Scientist: The target is a PEGA domain-containing protein, with this sequence: MSMSTKHFLFYDADGRITAQFSAPSARYARRQGQRYALASGHESAATHYVDVATRQVRAKRTLDIDQHVEGMTITLDGIPAGVTVATNGQQAVTDGTPLVVTYDLPGTYEIRLSGHIEYLDRVEEVTVDDA

The starting minibinder is: MEVSVPPPMDEDGIFDFKDFKDEFPKVERLRIRASKDGVRIEFSKGGDNFSRNIPAPNVKYPSVHLFLKKLLKLLD

The predicted pose of the binder on its target:
């Protein structure tokens, strides 16, 4: 007669959500032998993380990026370390210093920012011109 | 990301593996869906509904059978 469903998130040592799990009670989550947190059922690895110190599910924040374009170069400031950056077929991981990208040709490009535990993925659009 | 899973099942999502059914006789309506975004596993046991959604970066080899055994260890 279990008519209710409870929702859980499994997470790693850094708080990154590794799976969503639904079951009738917490004993099923406990038996997995993995870190877990109680959840509402709408959370995902893309939108949430677990604060490991408090074991509380938290919404990811929006990156607060300061963008500056000069000629063919864009500088993005405010990106924490550990963000995967992809643009124009190239990829790198940020180190907390300003991100500087120089393009070969004028045009509009996308800069994709992803993979940080605490921040939502984001796509910046930038137009560069040699004028 | 590529995940090795059986082909899509019928509407009930039950694998037609005799040995697998015998190993987990209380698991019903097992459905596995795999995509570039991850793996979703749904099943019933004793009238209760269970599901697990594993995003693509966290999907681990090996086979579907071993994957399900790991998930279902709570039946022990």
């Amino acid at each position: 007669m279990s008519m209710s469903t409870k929702h859980f998130l499994f997470y790693d040592a850094d708080g990154r959500i590794t799976a969503q799990f639904s079951a009738p009670s917490a004993r099923y989550a406990r038996r997995q032998g993995q870190r877990y947190a109680l959840a509402s059922g709408h959370e995902s690895a893309a939108t949430h993380y677990v604060d490991v110190a408090t074991r509380q599910v938290r919404a990811k924040r929006t990156l607060d990026i300061d963008q500056h374009v000069e000629g063919m170069t864009i500088t993005l400031d405010g990106i924490p370390a550990g963000v995967t950056v992809a643009t124009n077929g190239q990829q790198a991981v940020t180190d907390g210093t300003p991100l500087v990208v120089t393009y070969d040709l004028p045009g509009t490009y996308e800069i994709r920012l992803s993979g940080h535990i605490e921040y939502l993925d984001r796509v910046e659009e930038v137009t560069v011109d040699d004028a | 990301m590529e995940v090795s899973v059986p082909p899509p099942m019928d509407e009930d999502g039950i694998f037609d593996f005799k040995d697998f059914k015998d190993e987990f006789p209380k698991v019903e309506r097992l459905r596995i869906r795999a995509s570039k975004d991850g793996v979703r596993i749904e099943f019933s046991k004793g009238g209760d509904n269970f599901s697990r959604n594993i995003p693509a970066p966290n999907v681990k080899y090996p086979s579907v059978h071993l994957f399900l055994k790991k998930l279902l260890k709570l039946l022990d």

The complexes we discuss are modelled, and their binding outcomes are predicted rather than measured.

Would the first variant, R52P+L74I, hurt the binder's grip on the target?

Colleague: Yes, it is predicted to weaken binding. The binder's Arg52 sits in strand 3 and its Leu74 in helix 2. Proline often disrupts strands, but neither design has a reliable placement on the target, so contacts can't explain the result.

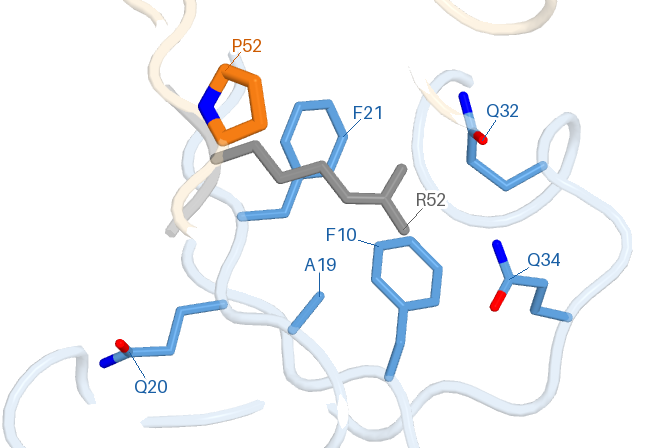
R52P is shown with the old side chain in gray, the new one in orange, and target residues including Ala19, Gln20 and Phe21 in blue. Each close-up shows one of several predicted models, with close polar atoms joined by dashes; the description keeps to bonds found in a majority of the models.

Scientist: How would you characterise the impact of D48L on the bound state?

Colleague: The modelled bound state is destabilised. A charged side chain in strand 3 becomes hydrophobic, but with the docking still uncertain, I can't point to a cause. The starting design remains the incumbent.

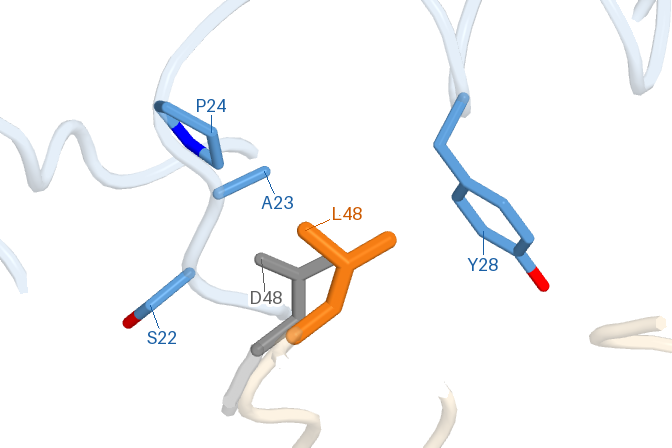
D48L is shown near target Ser22, Ala23, Pro24 and Tyr28, with the old binder laid onto the new pose.

Scientist: What's the verdict on F50H+K70H?

Colleague: Unfavourable, with weaker predicted binding. Histidines replace an aromatic residue in strand 3 and a lysine in helix 2. Again there is no trustworthy interface to interpret, and both are dropped.

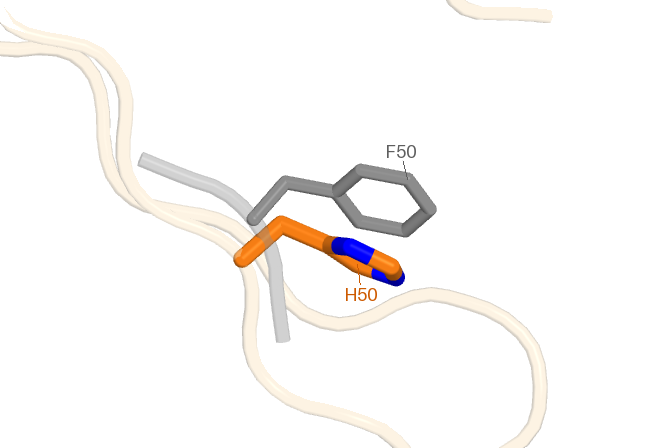
F50H is shown with the old binder laid onto the new pose and no target residue close enough to draw.

Scientist: Would R52I hurt the binder's grip?

Colleague: No, it is predicted to improve it greatly, and this becomes the incumbent. Where the arginine design had no settled position, the binder's Ile52 now rests against target Ala19 and Phe21. Isoleucine is hydrophobic and favours strands, so it probably suits this nonpolar patch better than a charged arginine, while supporting the backbone as proline cannot.

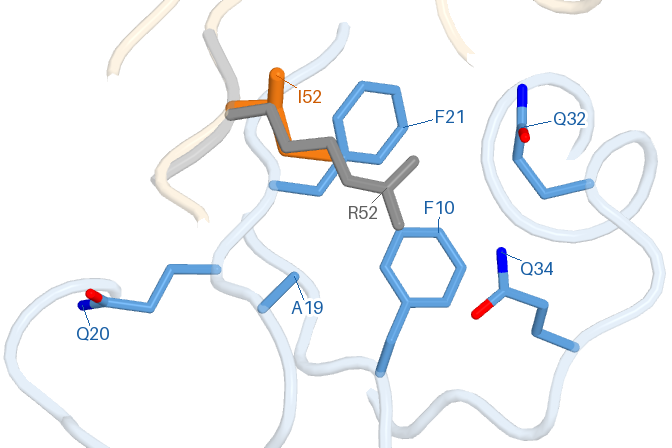
R52I is shown with target Phe10, Ala19, Gln20, Phe21, Gln32 and Gln34.

Scientist: How does N58A+F67Y affect the bound state?

Colleague: Its predicted stability is about the same, so the incumbent stays. In the binder's loop, Ala58 touches target Thr18 as asparagine did. In helix 2, Tyr67 gives up phenylalanine's packing against target Phe10, Phe21 and Gln32, and nearby leucines lose contact with target Tyr28 and Arg31. Gains elsewhere may compensate: binder Pro55 meets target Thr18 and Ala45, and binder Asp76 makes a backbone hydrogen bond to target Arg31.

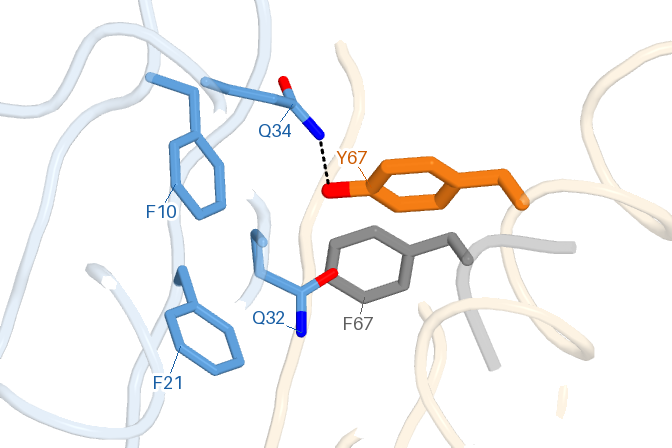
F67Y is shown with target Phe10, Phe21, Gln32 and Gln34.

Scientist: What's the verdict on F50T?

Colleague: Unfavourable: computed binding weakens, so phenylalanine stays. The binder's Phe50 lies across target Ala23, Pro24 and Tyr28. Threonine no longer reaches Pro24, and binder Phe67 also loses target Phe10. A broad ring probably covers the proline and tyrosine surface better than a small polar side chain.

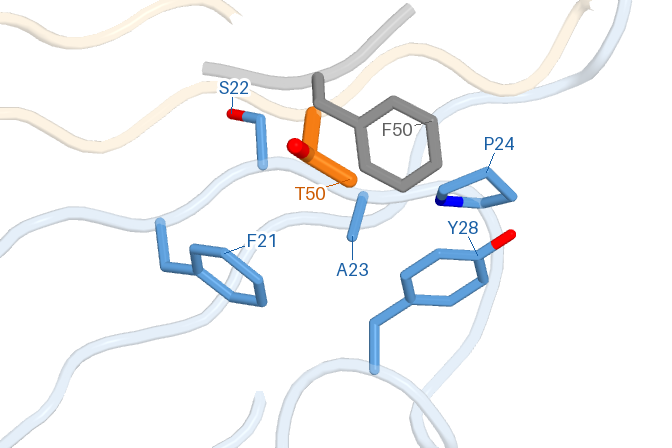
F50T is shown with target Phe21, Ser22, Ala23, Pro24 and Tyr28.

Scientist: Would D48E loosen the binder's hold?

Colleague: No, binding is expected to hold steady. Glutamate keeps the charge and adds reach, but it lies against target Pro24 just as aspartate does. The incumbent is unchanged.

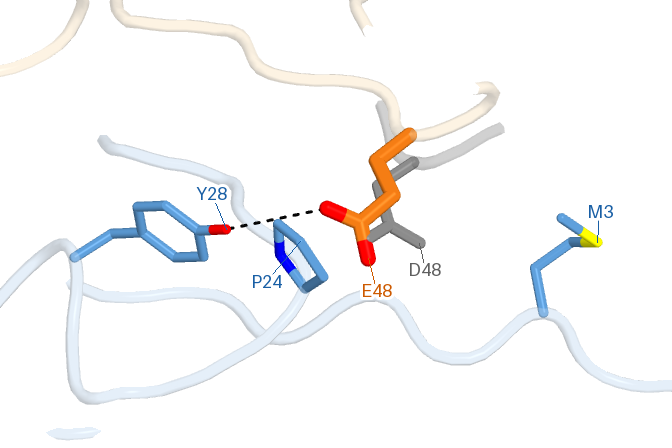
D48E is shown with target Met3, Pro24 and Tyr28.

Scientist: How would you characterise the impact of N49S?

Colleague: The modelled bound state is essentially unaltered, and the mutation is not taken up this round. Either side chain at this strand 3 position only grazes target Ser22, Ala23 and Pro24, so there seems little to gain or lose.

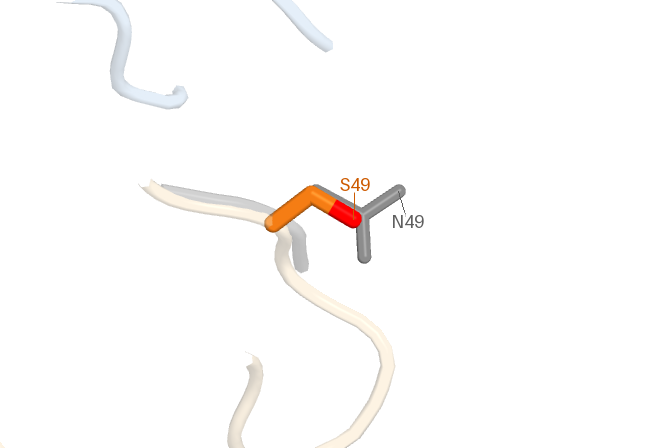
N49S is shown with no target residue close enough to draw.

Scientist: What's the verdict on F67Y+K70Q?

Colleague: Neutral. Predicted binding is about the same, and the incumbent stays. Binder Tyr67 merely brushes target Gln34, while Gln70 loses the lysine's packing on target Gln32 and its hydrogen bond to that residue's backbone. Binder Leu71 leaves target Phe21 and Tyr28, and Leu74 moves from target Tyr28 to Gln32. The contacts don't explain why these losses cost so little.

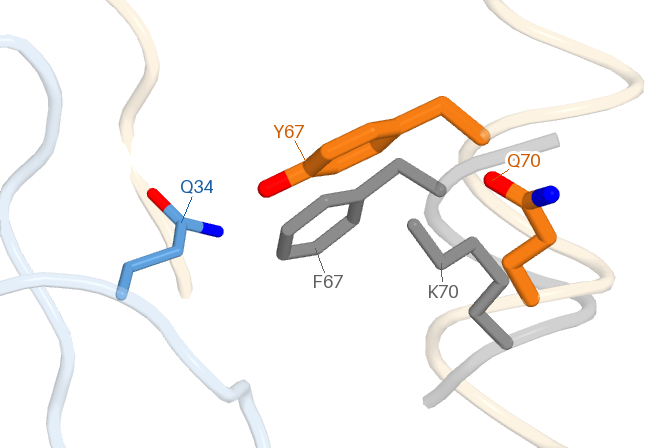
F67Y+K70Q is shown near target Gln34, with the old binder laid onto the new pose.

Scientist: Would F67E hurt the grip?

Colleague: No, predicted binding holds steady, leaving the incumbent in place. Binder Glu67 keeps none of the ring's contacts. Helix 2 also loses its leucine packing on target Tyr28 and its Lys70 hydrogen bond, while its Leu74 picks up target Gln32. With both tyrosine and glutamate tolerated, the Phe67 contacts appear dispensable.

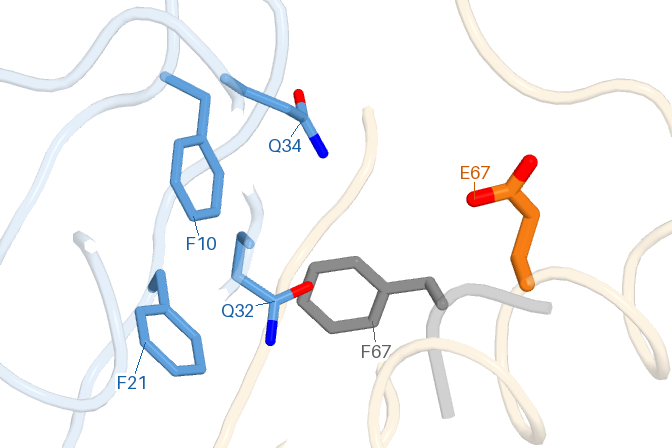
F67E is shown with target Phe10, Phe21, Gln32 and Gln34.

Scientist: What does F50H+L71N do to the bound state?

Colleague: It is predicted to destabilise it severely, and the pair is dropped. In the incumbent, Phe50 covers target Ala23, Pro24 and Tyr28, while Leu71 in helix 2 meets target Phe21 and Tyr28. With both made more polar, the binder no longer docks convincingly. Lost hydrophobic packing is the likely cause, though I can't divide the blame.

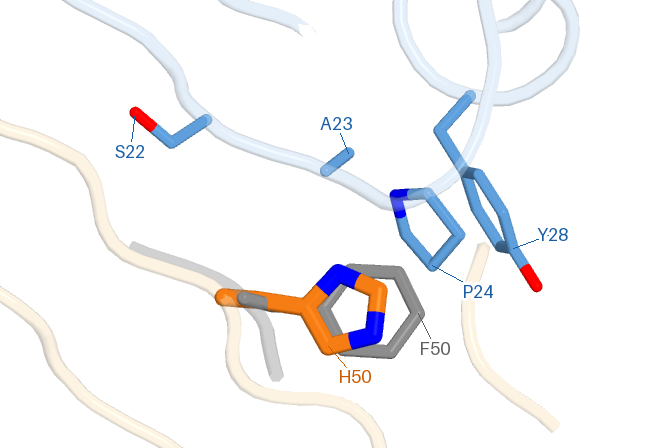
F50H is shown with target Ser22, Ala23, Pro24 and Tyr28.

Scientist: What's the verdict on L71F?

Colleague: Favourable: predicted binding improves, and L71F joins R52I in the incumbent. Leucine touched target Phe21 and Tyr28, whereas phenylalanine sits against Phe21 and Gln32 and makes a backbone hydrogen bond to Gln32. Binder Phe50 gains target Phe21, binder Leu74 gains target Gln32, and the backbone of binder Asp76 bonds to target Arg31, although binder Phe67 loses its packing. The larger ring may seat the helix better against the target's aromatic surface.

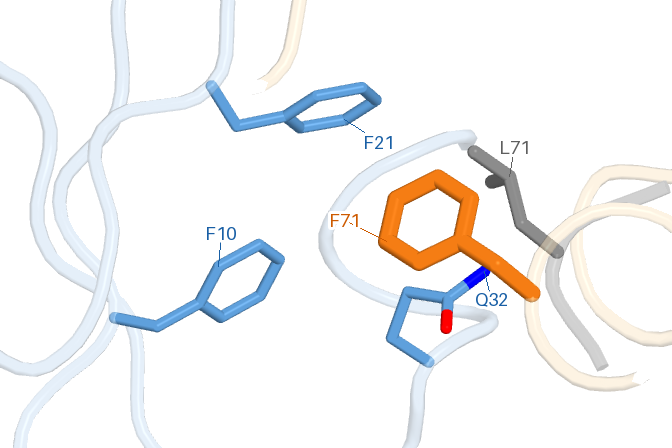
L71F is shown with target Phe10, Phe21 and Gln32, with the old binder laid onto the new pose.

Scientist: Would D48S weaken the binder's hold?

Colleague: No, binding is expected to stay level, and the incumbent stands. Serine contacts target Pro24 as aspartate does, which suggests that this contact needs no negative charge.

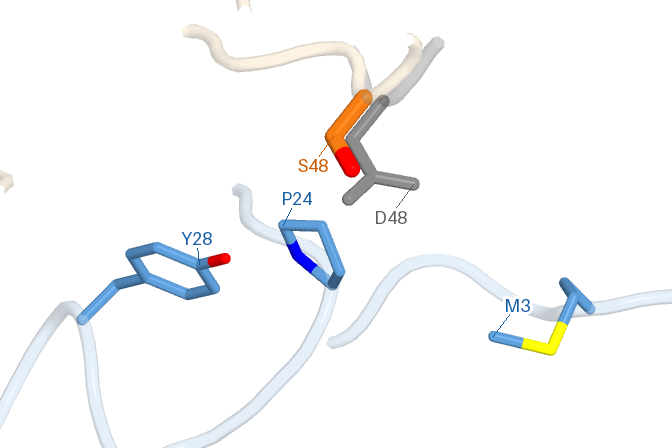
D48S is shown with target Met3, Pro24 and Tyr28.

Scientist: How would you characterise the impact of P55S?

Colleague: The modelled bound state is about as stable as before, so proline stays. In strand 3, binder Pro55 touches target Ala45, whereas serine lies against target Thr18 and forms a backbone-to-backbone hydrogen bond with it. Trading one interaction for another may leave no net benefit.

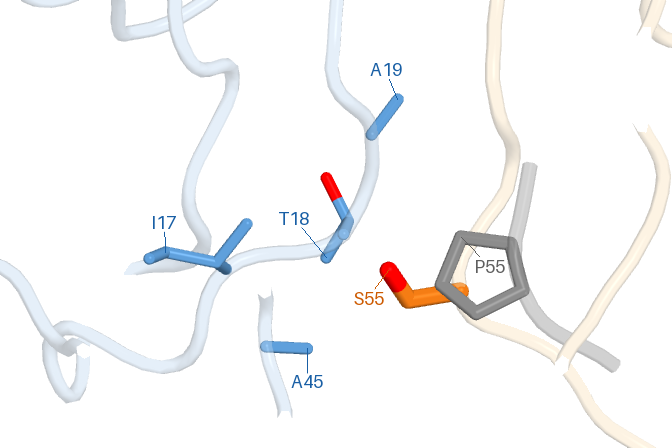
P55S is shown with target Ile17, Thr18, Ala19 and Ala45.

Scientist: And the verdict on F50W+L74F?

Colleague: Unfavourable, with weaker computed binding, so neither is kept. Binder Trp50 covers the same target residues as phenylalanine, but Phe74 gives up leucine's packing on target Gln32 and only skims Tyr28 and Arg31. Binder Phe71 loses its backbone hydrogen bond to target Gln32, although binder Ser51 gains a hydrogen bond to target Ser22. The added bulk may unsettle helix 2, but either mutation could be responsible.

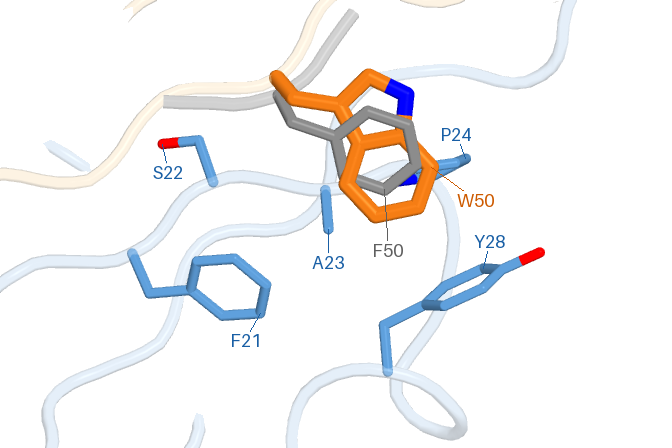
F50W is shown with target Phe21, Ser22, Ala23, Pro24 and Tyr28.

Scientist: Would N49S+P57S hurt the grip?

Colleague: No, it is predicted to improve it, and both enter the incumbent. Binder Ser49 still only grazes the target, and loop position 57 makes no lasting contact before or after. Next door, binder Asn58 gains a hydrogen bond to the backbone of target Thr18, while binder Asn53 loses one to target Gln20. Since N49S alone was neutral, removing the proline may let the loop adjust, but that comparison used an earlier incumbent and P57S is not isolated.

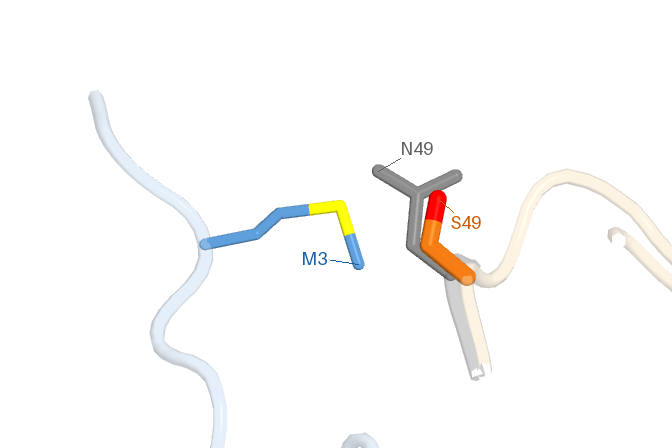
N49S is shown with target Met3.

Scientist: How does D19G+N58A affect the bound state?

Colleague: Its predicted stability is essentially unaltered, and the incumbent stays. The binder's position 19, in helix 1, has no consistent target contact either way. Binder Ala58 still touches target Thr18 but cannot make asparagine's side-chain hydrogen bond. That cautions against crediting this bond alone for the previous round's gain.

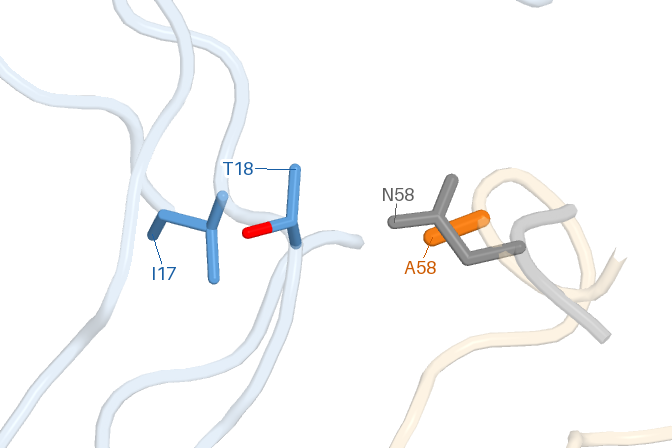
N58A is shown with target Ile17 and Thr18.

Scientist: What's the verdict on K70Q+L74I?

Colleague: Unfavourable: predicted binding weakens, and the pair is dropped. Binder position 70 has no persistent contact here as lysine or glutamine. Binder Ile74 keeps target Gln32 and adds packing and a backbone hydrogen bond to target Arg31, but binder Leu75 loses its own backbone bond to that arginine. Isoleucine branches close to the backbone and may suit the helix less well, though its effect isn't separated from that of K70Q.

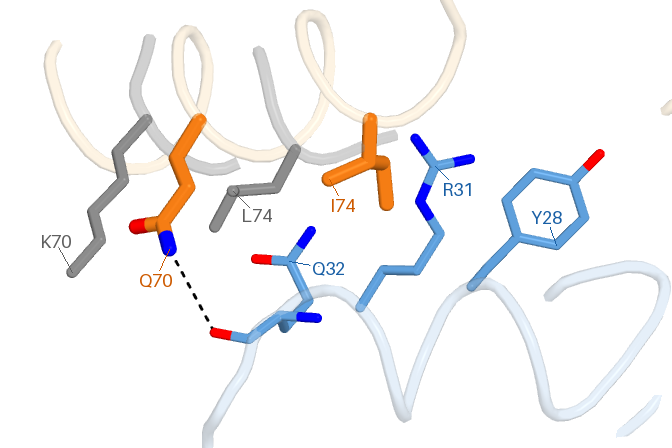
K70Q+L74I is shown with target Tyr28, Arg31 and Gln32.

Scientist: Would R40F+I41M+D48E hurt the binder's grip?

Colleague: No, it is predicted to improve it, making this the incumbent. Binder positions 40 and 41, in strand 2, make no sustained target contact before or after. Glu48 keeps target Pro24 and now also packs against and hydrogen bonds to target Tyr28. Binder Asn53 regains its bond to target Gln20, binder Ile52 shifts from target Phe21 to Ala19, and binder Phe71 loses a contact with target Phe10. Glutamate's reach may help, but D48E alone was neutral earlier, so the credit goes to the combination.

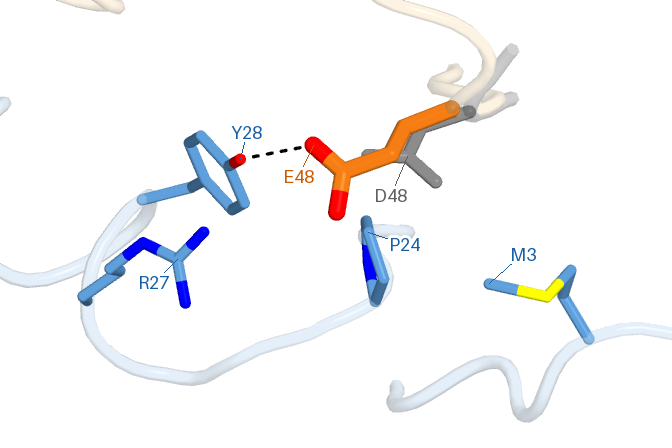
D48E is shown with target Met3, Pro24, Arg27 and Tyr28.

Scientist: Which design is best overall?

Colleague: That incumbent, carrying R40F+I41M+D48E+N49S+R52I+P57S+L71F. Its predicted binding is far better than the starting design's, and its interface is modelled with confidence. Its sequence is: MEVSVPPPMDEDGIFDFKDFKDEFPKVERLRIRASKDGVFMEFSKGGESFSINIPASNVKYPSVHLFLKKFLKLLD

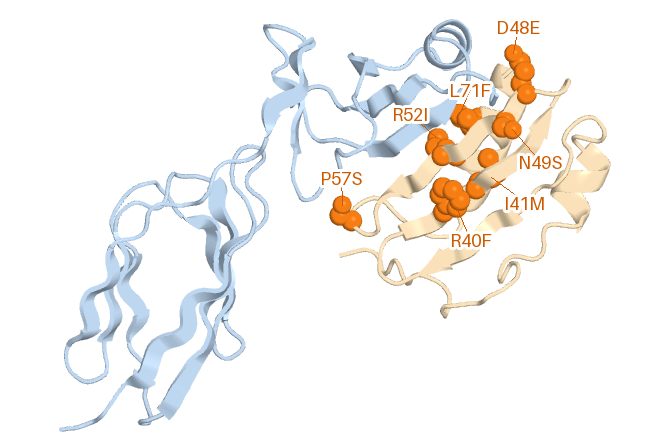
The whole final complex is shown with the target in pale blue, the binder in pale orange, and side chains that differ from the start as orange spheres.

Scientist: So what does this target want from a binder?

Colleague: The predictions favour a strand that pairs with the target's own, here through backbone hydrogen bonds from binder Ser51 and Asn53 to target Ser22 and Gln20. Hydrophobic side chains support that pairing: isoleucine at binder position 52 by target Ala19, phenylalanine at 50 across target Phe21, Ala23, Pro24 and Tyr28, and phenylalanine at 71 against target Phe21 and Gln32.

Around that core, binder Glu48 reaches target Tyr28, Leu74 meets target Gln32, and the backbones of Leu75 and Asp76 bond to target Arg31. The binder's Pro55 and Asn58 lie against target Thr18, though both tolerate substitution, as does its Phe67.

The predictions disfavour arginine at binder position 52 and threonine at 50, and leucine at 48 fared poorly in the starting design. On the less direct evidence of paired mutations, they also argue against proline at 52, histidine or tryptophan at 50, isoleucine or phenylalanine at 74, and especially making 50 and 71 polar together.